# Nanobody variants against UPF0251 protein HNR50_003469

The target was the bacterial UPF0251 protein HNR50_003469.

Target sequence: MPRRFKHRNCRHLDGDRNFKPSGIPSRELEKVEMKLDEFEALRLCDYDGLSQIEAGEAMGVSRGTVQRLLLSGRKKIVDVLLHSKELVVHNKVINHEADTGQS

Starting nanobody sequence: DVQLVESGGGLVQPGGSLRLSCAASGFTSVILVMGWFRQAPGKEREFIGAIFRGGEEAYYEVSEKGRFTISRDNSKNTLYLQMNSLRPEDTAVYYCAAITIDPDGNFSAYWGQGTLVTVSS

Modelled complex:
């Protein structure tokens, strides 16, 4: 059903992703959950090398929203590294209150 | 084939400065984040800070901000740690760490061998 609502454009994953340190079974690891929009901001800025403005254009959100997603996502990556945790990336985009975006 | 190699460690007097480098070589995946840790004798490994490939500023553990500056040269895949106003309690082995990401979203972590910094008269 076609509806107008605001979404953050994020590249699809083939299901959830689990990322962990080598040599430790997943059952023994504390989980850190990353939302798909946090992960997409990381991919656009830290993998693809886009500016926050360019990433905002790709995601349909403001630069300020990209900045907040990066801060949250980067903190989670540091936590995983610091404490040998497992990162879990969910294959769902969380809808947010009115934000700059394409609809 | 993948390596992280720290350099620049050595003996320095209290109040002095030292710049550490970490050269990344052999990586075929994008290095998402690089960071510095240290481990003093008999102590737990301590996080200093990290910098993301797209980040303008490093993320620091609060206690290290102000004396230590982390920077990264993405064209050379080299991480730096500028340490100023060094104190004897900064004596430790300093380690470089990296997390890579591939296009499928898989992460891998790597550690260097460490470089010794000794702050003493």
């Amino acid at each position: 059903m076609p509806r107008r609502f605001k979404h953050r454009n994020c590249r699809h994953l083939d299901g959830d992703r689990n990322f962990k340190p080598s040599g430790i079974p997943s059952r023994e690891l504390e989980k850190v959950e990353m939302k798909l929009d946090e992960f997409e901001a990381l991919r656009l800025c830290d993998y693809d090398g886009l500016s926050q403005i360019e990433a905002g254009e790709a995601m349909g959100v403001s630069r300020g929203t990209v900045q907040r997603l990066l801060l949250s996502g980067r903190k989670k990556i540091v936590d995983v590294l610091l404490h040998s945790k497992e990162l879990v990336v969910h294959n769902k985009v969380i809808n947010h209150e009115a934000d700059t975006g394409q609809s | 084939d993948v390596q992280l190699v720290e350099s620049g460690g050595g003996l320095v007097q209290p109040g002095g400065s030292l710049r550490l480098s970490c050269a990344a070589s052999g990586f075929t995946s994008v290095i998402l984040v690089m960071g510095w840790f240290r481990q003093a004798p008999g102590k737990e490994r301590e996080f200093i800070g990290a910098i993301f490939r797209g980040g303008e500023e490093a993320y620091y553990e609060v206690s290290e901000k102000g004396r230590f500056t982390i920077s990264r040269d993405n064209s050379k895949n080299t991480l730096y740690l500028q340490m100023n106003s060094l104190r004897p309690e900064d004596t430790a082995v300093y380690y470089c760490a990296a997390i890579t990401i591939d296009p499928d979203g898989n992460f891998s972590a790597y550690w260097g061998q460490g470089t010794l910094v000794t702050v003493s008269s």

All structures and binding effects described here were computed, not measured.

## CDR3 at target Leu81

Round 1 made Ile99→Met in the binder's CDR3 (residues are numbered sequentially along each chain), where isoleucine rested against target Leu81. With this mutation, the binder was expected to bind about as tightly, so the starting design remained the parent sequence. Methionine kept the Leu81 contact, suggesting that either hydrophobic side chain could serve, although binder Phe107 lost its contact with target Phe39.

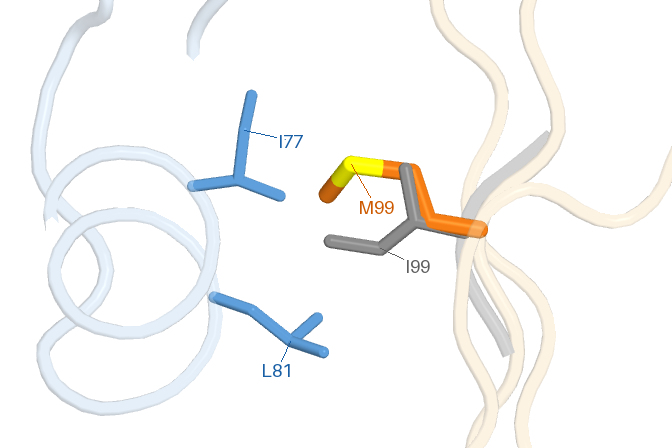
Ile99→Met near target Ile77 and Leu81, with the old side chain gray, the new one orange and target residues blue. The close-ups each come from a single predicted structure, whose polar contacts are dashed; the text follows the consensus of the predictions, so the two can differ.

## CDR2 against the target helices

Round 2 tried Tyr59→Trp at a binder tyrosine that lay against target Val78. Predicted affinity was roughly preserved, and tyrosine stayed. Tryptophan reached target Arg74 and Lys75 as well as Val78, but the wider contact brought no evident benefit.

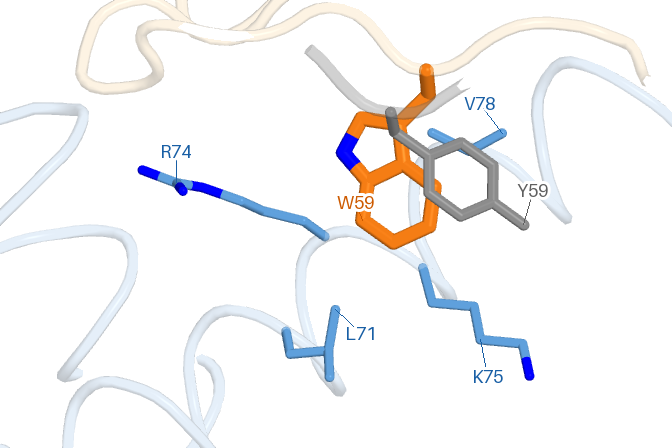
Tyr59→Trp with target Leu71, Arg74, Lys75 and Val78.

Round 3 made Gly54→Ala, where the binder's backbone hydrogen-bonded to target Asp46. The mutation seemed binding-neutral in the model and was not kept. Alanine retained that bond, which needs no side chain, and added packing against Asp46, while binder Phe107 lost contact with target Ile77.

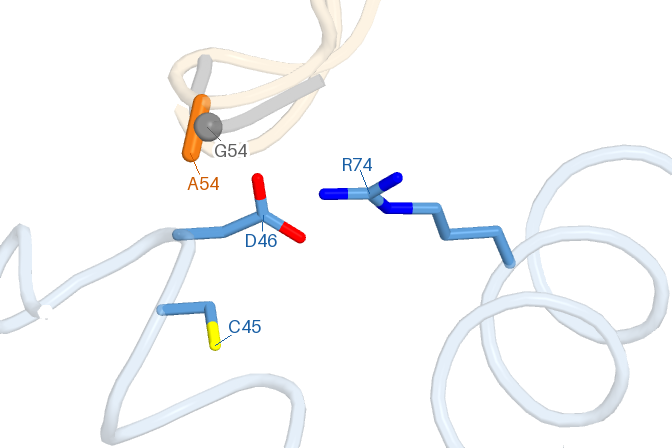
Gly54→Ala with target Cys45, Asp46 and Arg74.

Round 4 introduced Phe52→Asn, replacing a binder ring that sat among target Asp46, Arg74, Ile77 and Val78. The mutation appeared highly detrimental to predicted binding and was dropped. The variant could not be placed reliably on the target. A small polar amide probably could not replace the ring's broad nonpolar surface.

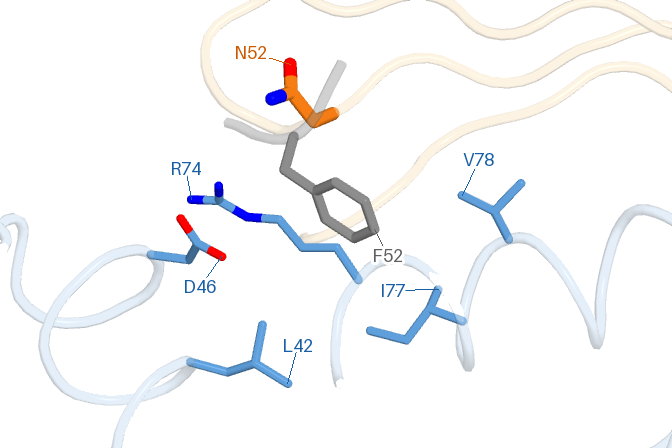
Phe52→Asn with target Leu42, Asp46, Arg74, Ile77 and Val78.

Round 5 tested Gly55→Ala at a binder position that only grazed target Asp46 and Arg74. The variant was predicted to bind the target better and became the parent sequence. Alanine touched the same residues just as lightly, so contacts did not explain the gain. It may have steadied the loop, since alanine allows fewer backbone conformations than glycine.

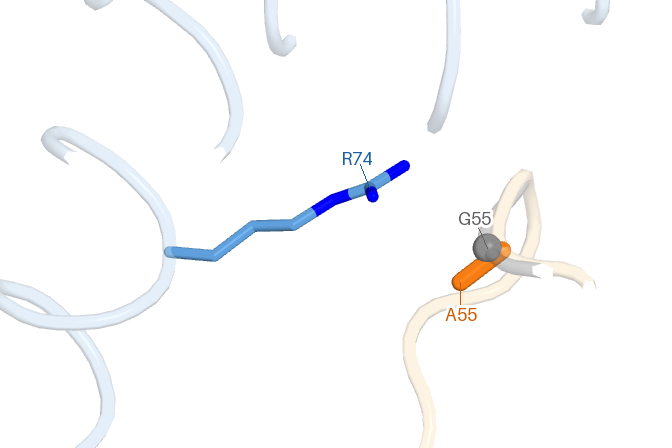
Gly55→Ala beside target Arg74.

Round 6 made Phe52→Glu. In the new parent sequence, the binder's ring contacted target Leu42 along with Asp46, Arg74, Ile77 and Val78. The variant was computed to bind far less strongly and was set aside. No dependable bound arrangement emerged. Although glutamate can pair with arginine, placing a charge against this partly hydrophobic patch was probably too costly.

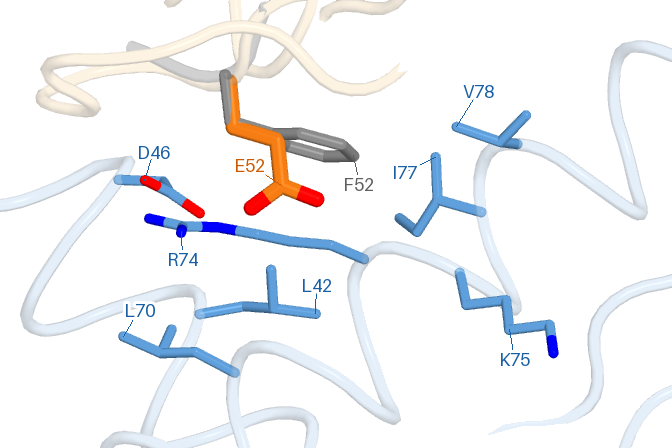
Phe52→Glu, overlaid on the parent sequence's pose, with target residues including Asp46, Arg74, Ile77 and Val78.

Round 7 tried Ala55→Asp, where the binder's alanine lightly touched target Asp46 and Arg74. With aspartate, the binder was expected to bind less tightly, so alanine stayed. Only the faint Arg74 contact remained, with no salt bridge. Repulsion from Asp46, or the cost of partly stripping water from a charge, may have contributed.

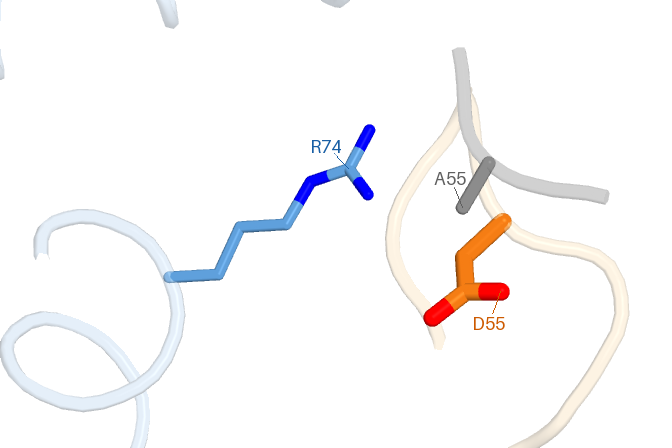
Ala55→Asp beside target Arg74.

Round 8 made Phe52→Asp, removing the binder ring that met target Leu42, Asp46, Arg74, Ile77 and Val78. Predicted affinity fell steeply, and the parent sequence stood. The variant's position on the target was uncertain. Like glutamate, aspartate presumably sacrificed nonpolar packing while bringing negative charge near Asp46.

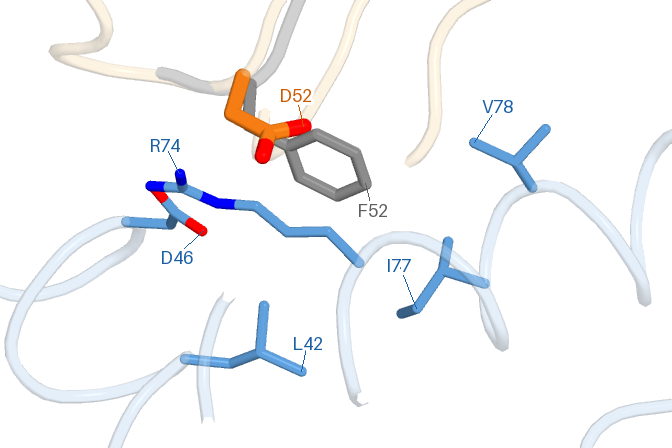
Phe52→Asp, overlaid on the parent sequence's pose, with target Leu42, Asp46, Arg74, Ile77 and Val78.

## CDR3 around target Phe19 and Phe39

Round 9 introduced Phe107→Leu at a binder residue that contacted target Phe19, Phe39, Ile77 and Leu87. The mutation seemed to help modelled binding and was carried forward. Leucine kept only the Phe19 contact, while binder Ile99 now reached that strand residue too. The smaller side chain may have let the loop settle more comfortably, despite touching less of the target itself.

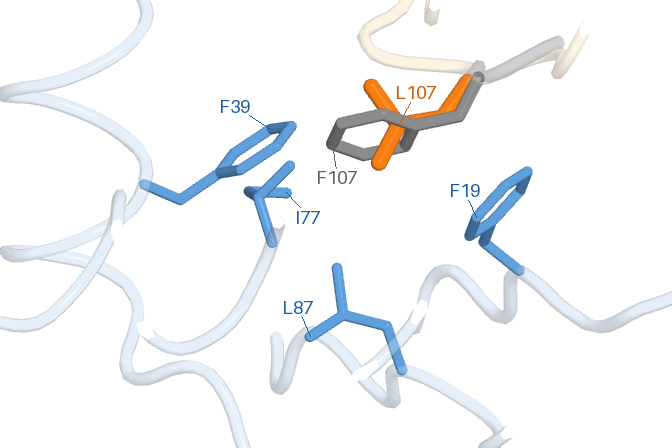
Phe107→Leu with target Phe19, Phe39, Ile77 and Leu87.

Round 10 tested Ile101→Phe, where the binder's isoleucine lay along a target helix at Phe39, Arg43 and Tyr47. The mutation appeared detrimental to predicted binding and was not retained. Phenylalanine met the same residues, but binder Ile99 lost target Phe19 while binder Ala97 gained target Leu81. The bulkier ring may have nudged CDR3 into a poorer fit.

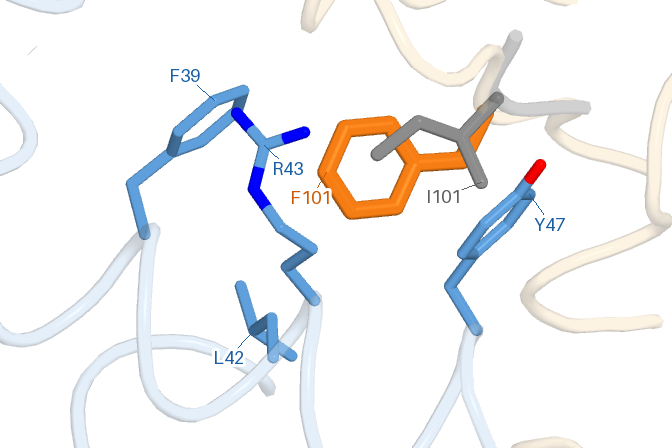
Ile101→Phe with target Phe39, Leu42, Arg43 and Tyr47.

Round 11 made Gly105→Ser at a binder glycine that just brushed target Arg17 and Phe39. The variant was predicted to bind the target better and became the parent sequence. Serine packed against Phe39 and hydrogen-bonded to target Arg43. Its hydroxyl can accept a bond from arginine while adding little bulk, which likely accounted for the gain.

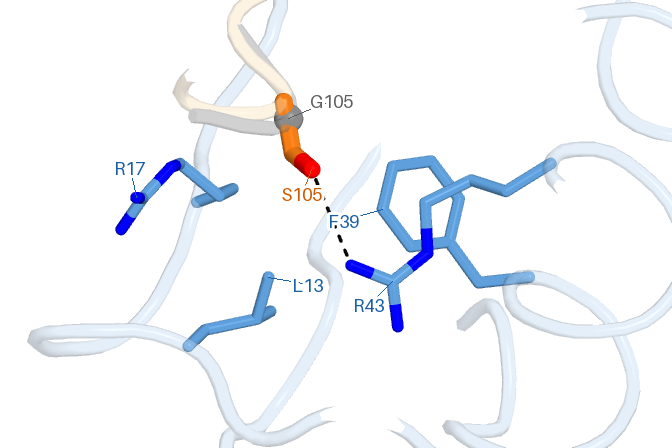
Gly105→Ser with target Leu13, Arg17, Phe39 and Arg43.

Round 12 tried Ile99→Pro, where the binder's isoleucine now bridged target Phe19 and Leu81. This variant was computed to bind much less strongly than the parent sequence and was discarded. Its modelled complex was too uncertain to assign contacts. Proline restricts the backbone and lacks an amide hydrogen, so it may have distorted the base of CDR3 in a way methionine had not.

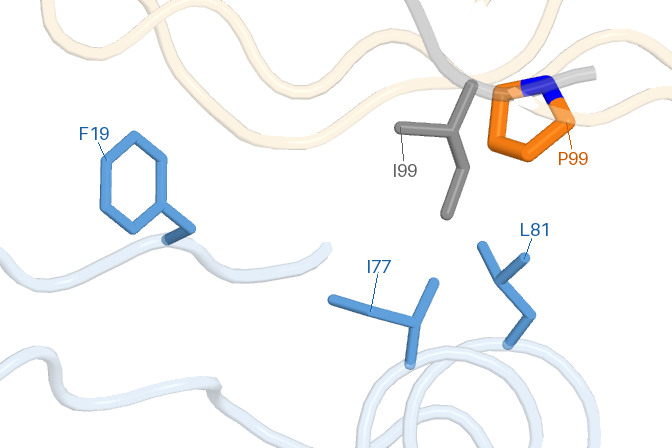
Ile99→Pro with target Phe19, Ile77 and Leu81.

## CDR2 and the tip of CDR3

Round 13 introduced Pro103→Asn at a binder residue in marginal contact with target Tyr47. With asparagine, the binder was expected to bind about as tightly, and proline stayed. The Tyr47 contact remained faint, probably leaving little to gain or lose. Elsewhere, binder Ala97 picked up target Leu81, and binder framework residue Phe47 lost target Leu82.

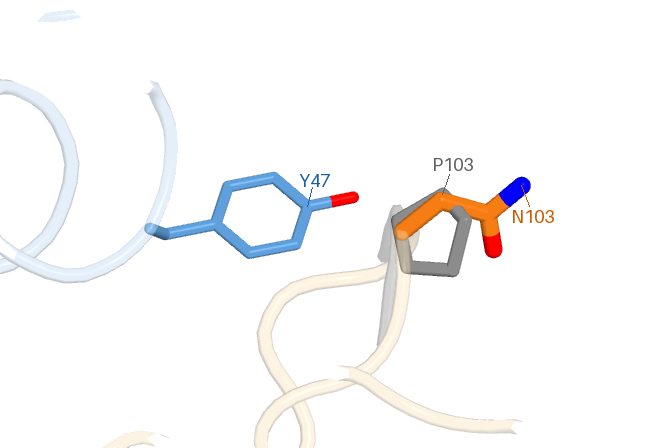
Pro103→Asn beside target Tyr47.

Round 14 made Phe52→Ser, where the binder's ring covered target Asp46, Arg74, Ile77 and Val78. Computed affinity dropped sharply, so phenylalanine was retained. Serine contacted only Arg74, and binder Arg53 lost its hydrogen bond to the backbone of target Tyr47. Binder Val33 gained contact with target Ile77, apparently too little to replace the ring.

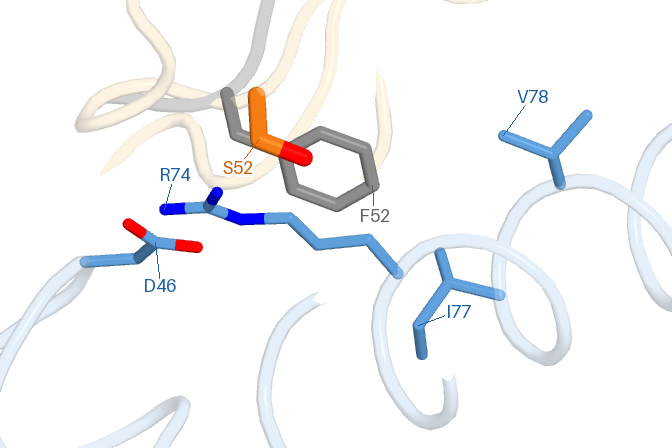
Phe52→Ser with target Asp46, Arg74, Ile77 and Val78.

Round 15 tested Tyr59→Val, shortening the binder side chain that leaned on target Val78. The mutation seemed neutral for predicted binding and was not adopted. Valine made no consistent target contact, while binder Ala97 gained target Leu81. Together with the tryptophan result, this suggested that position 59 contributed little.

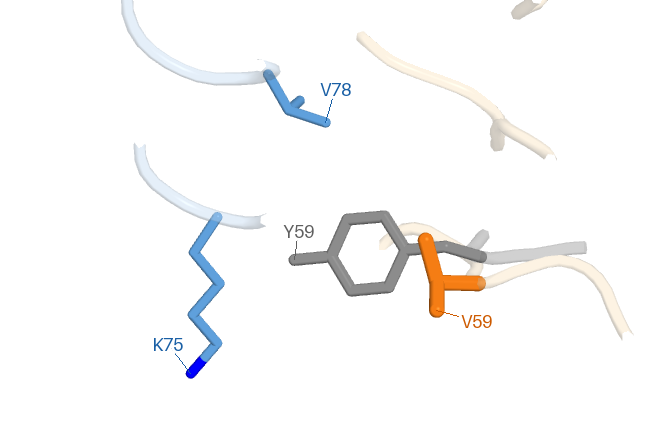
Tyr59→Val with target Lys75 and Val78.

Round 16 tried Ala55→Arg at the binder alanine that skimmed target Asp46 and Arg74. The mutation appeared harmful to modelled binding, and the parent sequence was unchanged. The new arginine lay against Arg74, bringing positive charges close together. Their repulsion probably outweighed the added packing.

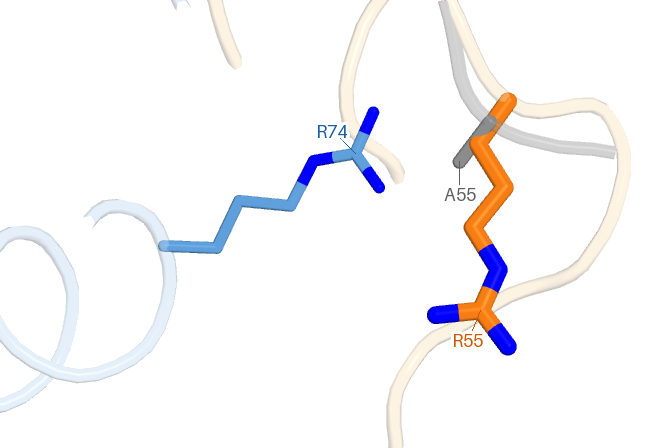
Ala55→Arg beside target Arg74.

Round 17 made Pro103→Thr, where the binder's proline scarcely reached target Tyr47. The variant was predicted to bind the target about as well and was not kept. Threonine touched Tyr47 just as lightly, and binder Phe47 lost target Leu82. As with asparagine, the position seemed too peripheral to matter much.

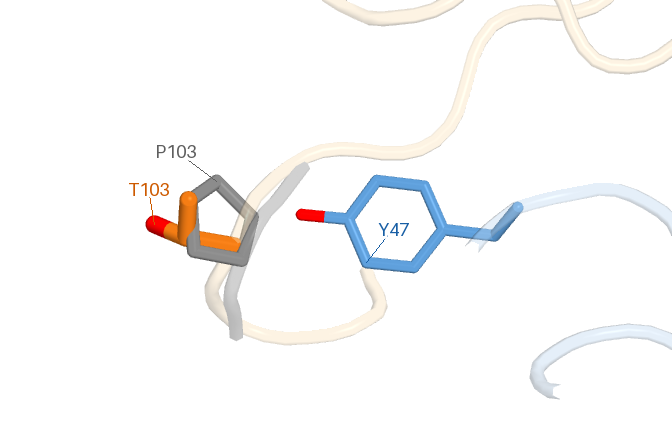
Pro103→Thr beside target Tyr47.

## The whole interface

The best design carried Gly55→Ala, Gly105→Ser and Phe107→Leu. It was predicted to bind far better than the starting nanobody, with a confidently modelled interface.

Final nanobody sequence: DVQLVESGGGLVQPGGSLRLSCAASGFTSVILVMGWFRQAPGKEREFIGAIFRGAEEAYYEVSEKGRFTISRDNSKNTLYLQMNSLRPEDTAVYYCAAITIDPDSNLSAYWGQGTLVTVSS

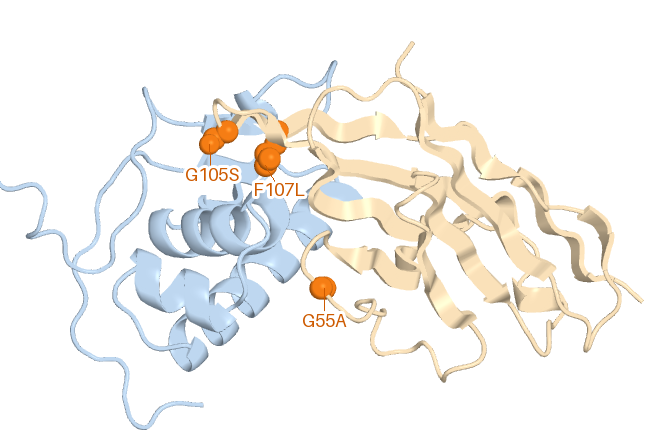
The final complex, with the target pale blue, the binder pale orange and side chains that differ from the start as orange spheres.

The predictions favored a binder that covered the target's hydrophobic helix faces and the nearby strand residue Phe19 with well-fitted nonpolar side chains. The clearest preference was for binder Phe52 against target Asp46, Arg74, Ile77 and Val78, although other hydrophobic residues were not tried there. In CDR3, fit seemed to matter more than size: isoleucine or methionine served at 99, while isoleucine at 101 and leucine at 107 each outperformed phenylalanine. Small side chains were favored over glycine at binder positions 55 and 105, with alanine beside target Arg74 and serine hydrogen-bonding to target Arg43. Binder positions 54, 59 and 103 tolerated the replacements tried.

Other contacts in the final model were not tested by mutation. Binder framework residues Phe37, Phe47 and Trp111 together covered target Val78, Leu81 and Leu82. Binder Arg53 hydrogen-bonded to the backbone of target Tyr47, and binder Asn106 and the backbone of Asp104 bonded to target Arg17.

The predictions argued against polar or charged replacements at binder position 52, either charge at 55, proline at 99 and aromatic bulk at 101 or 107.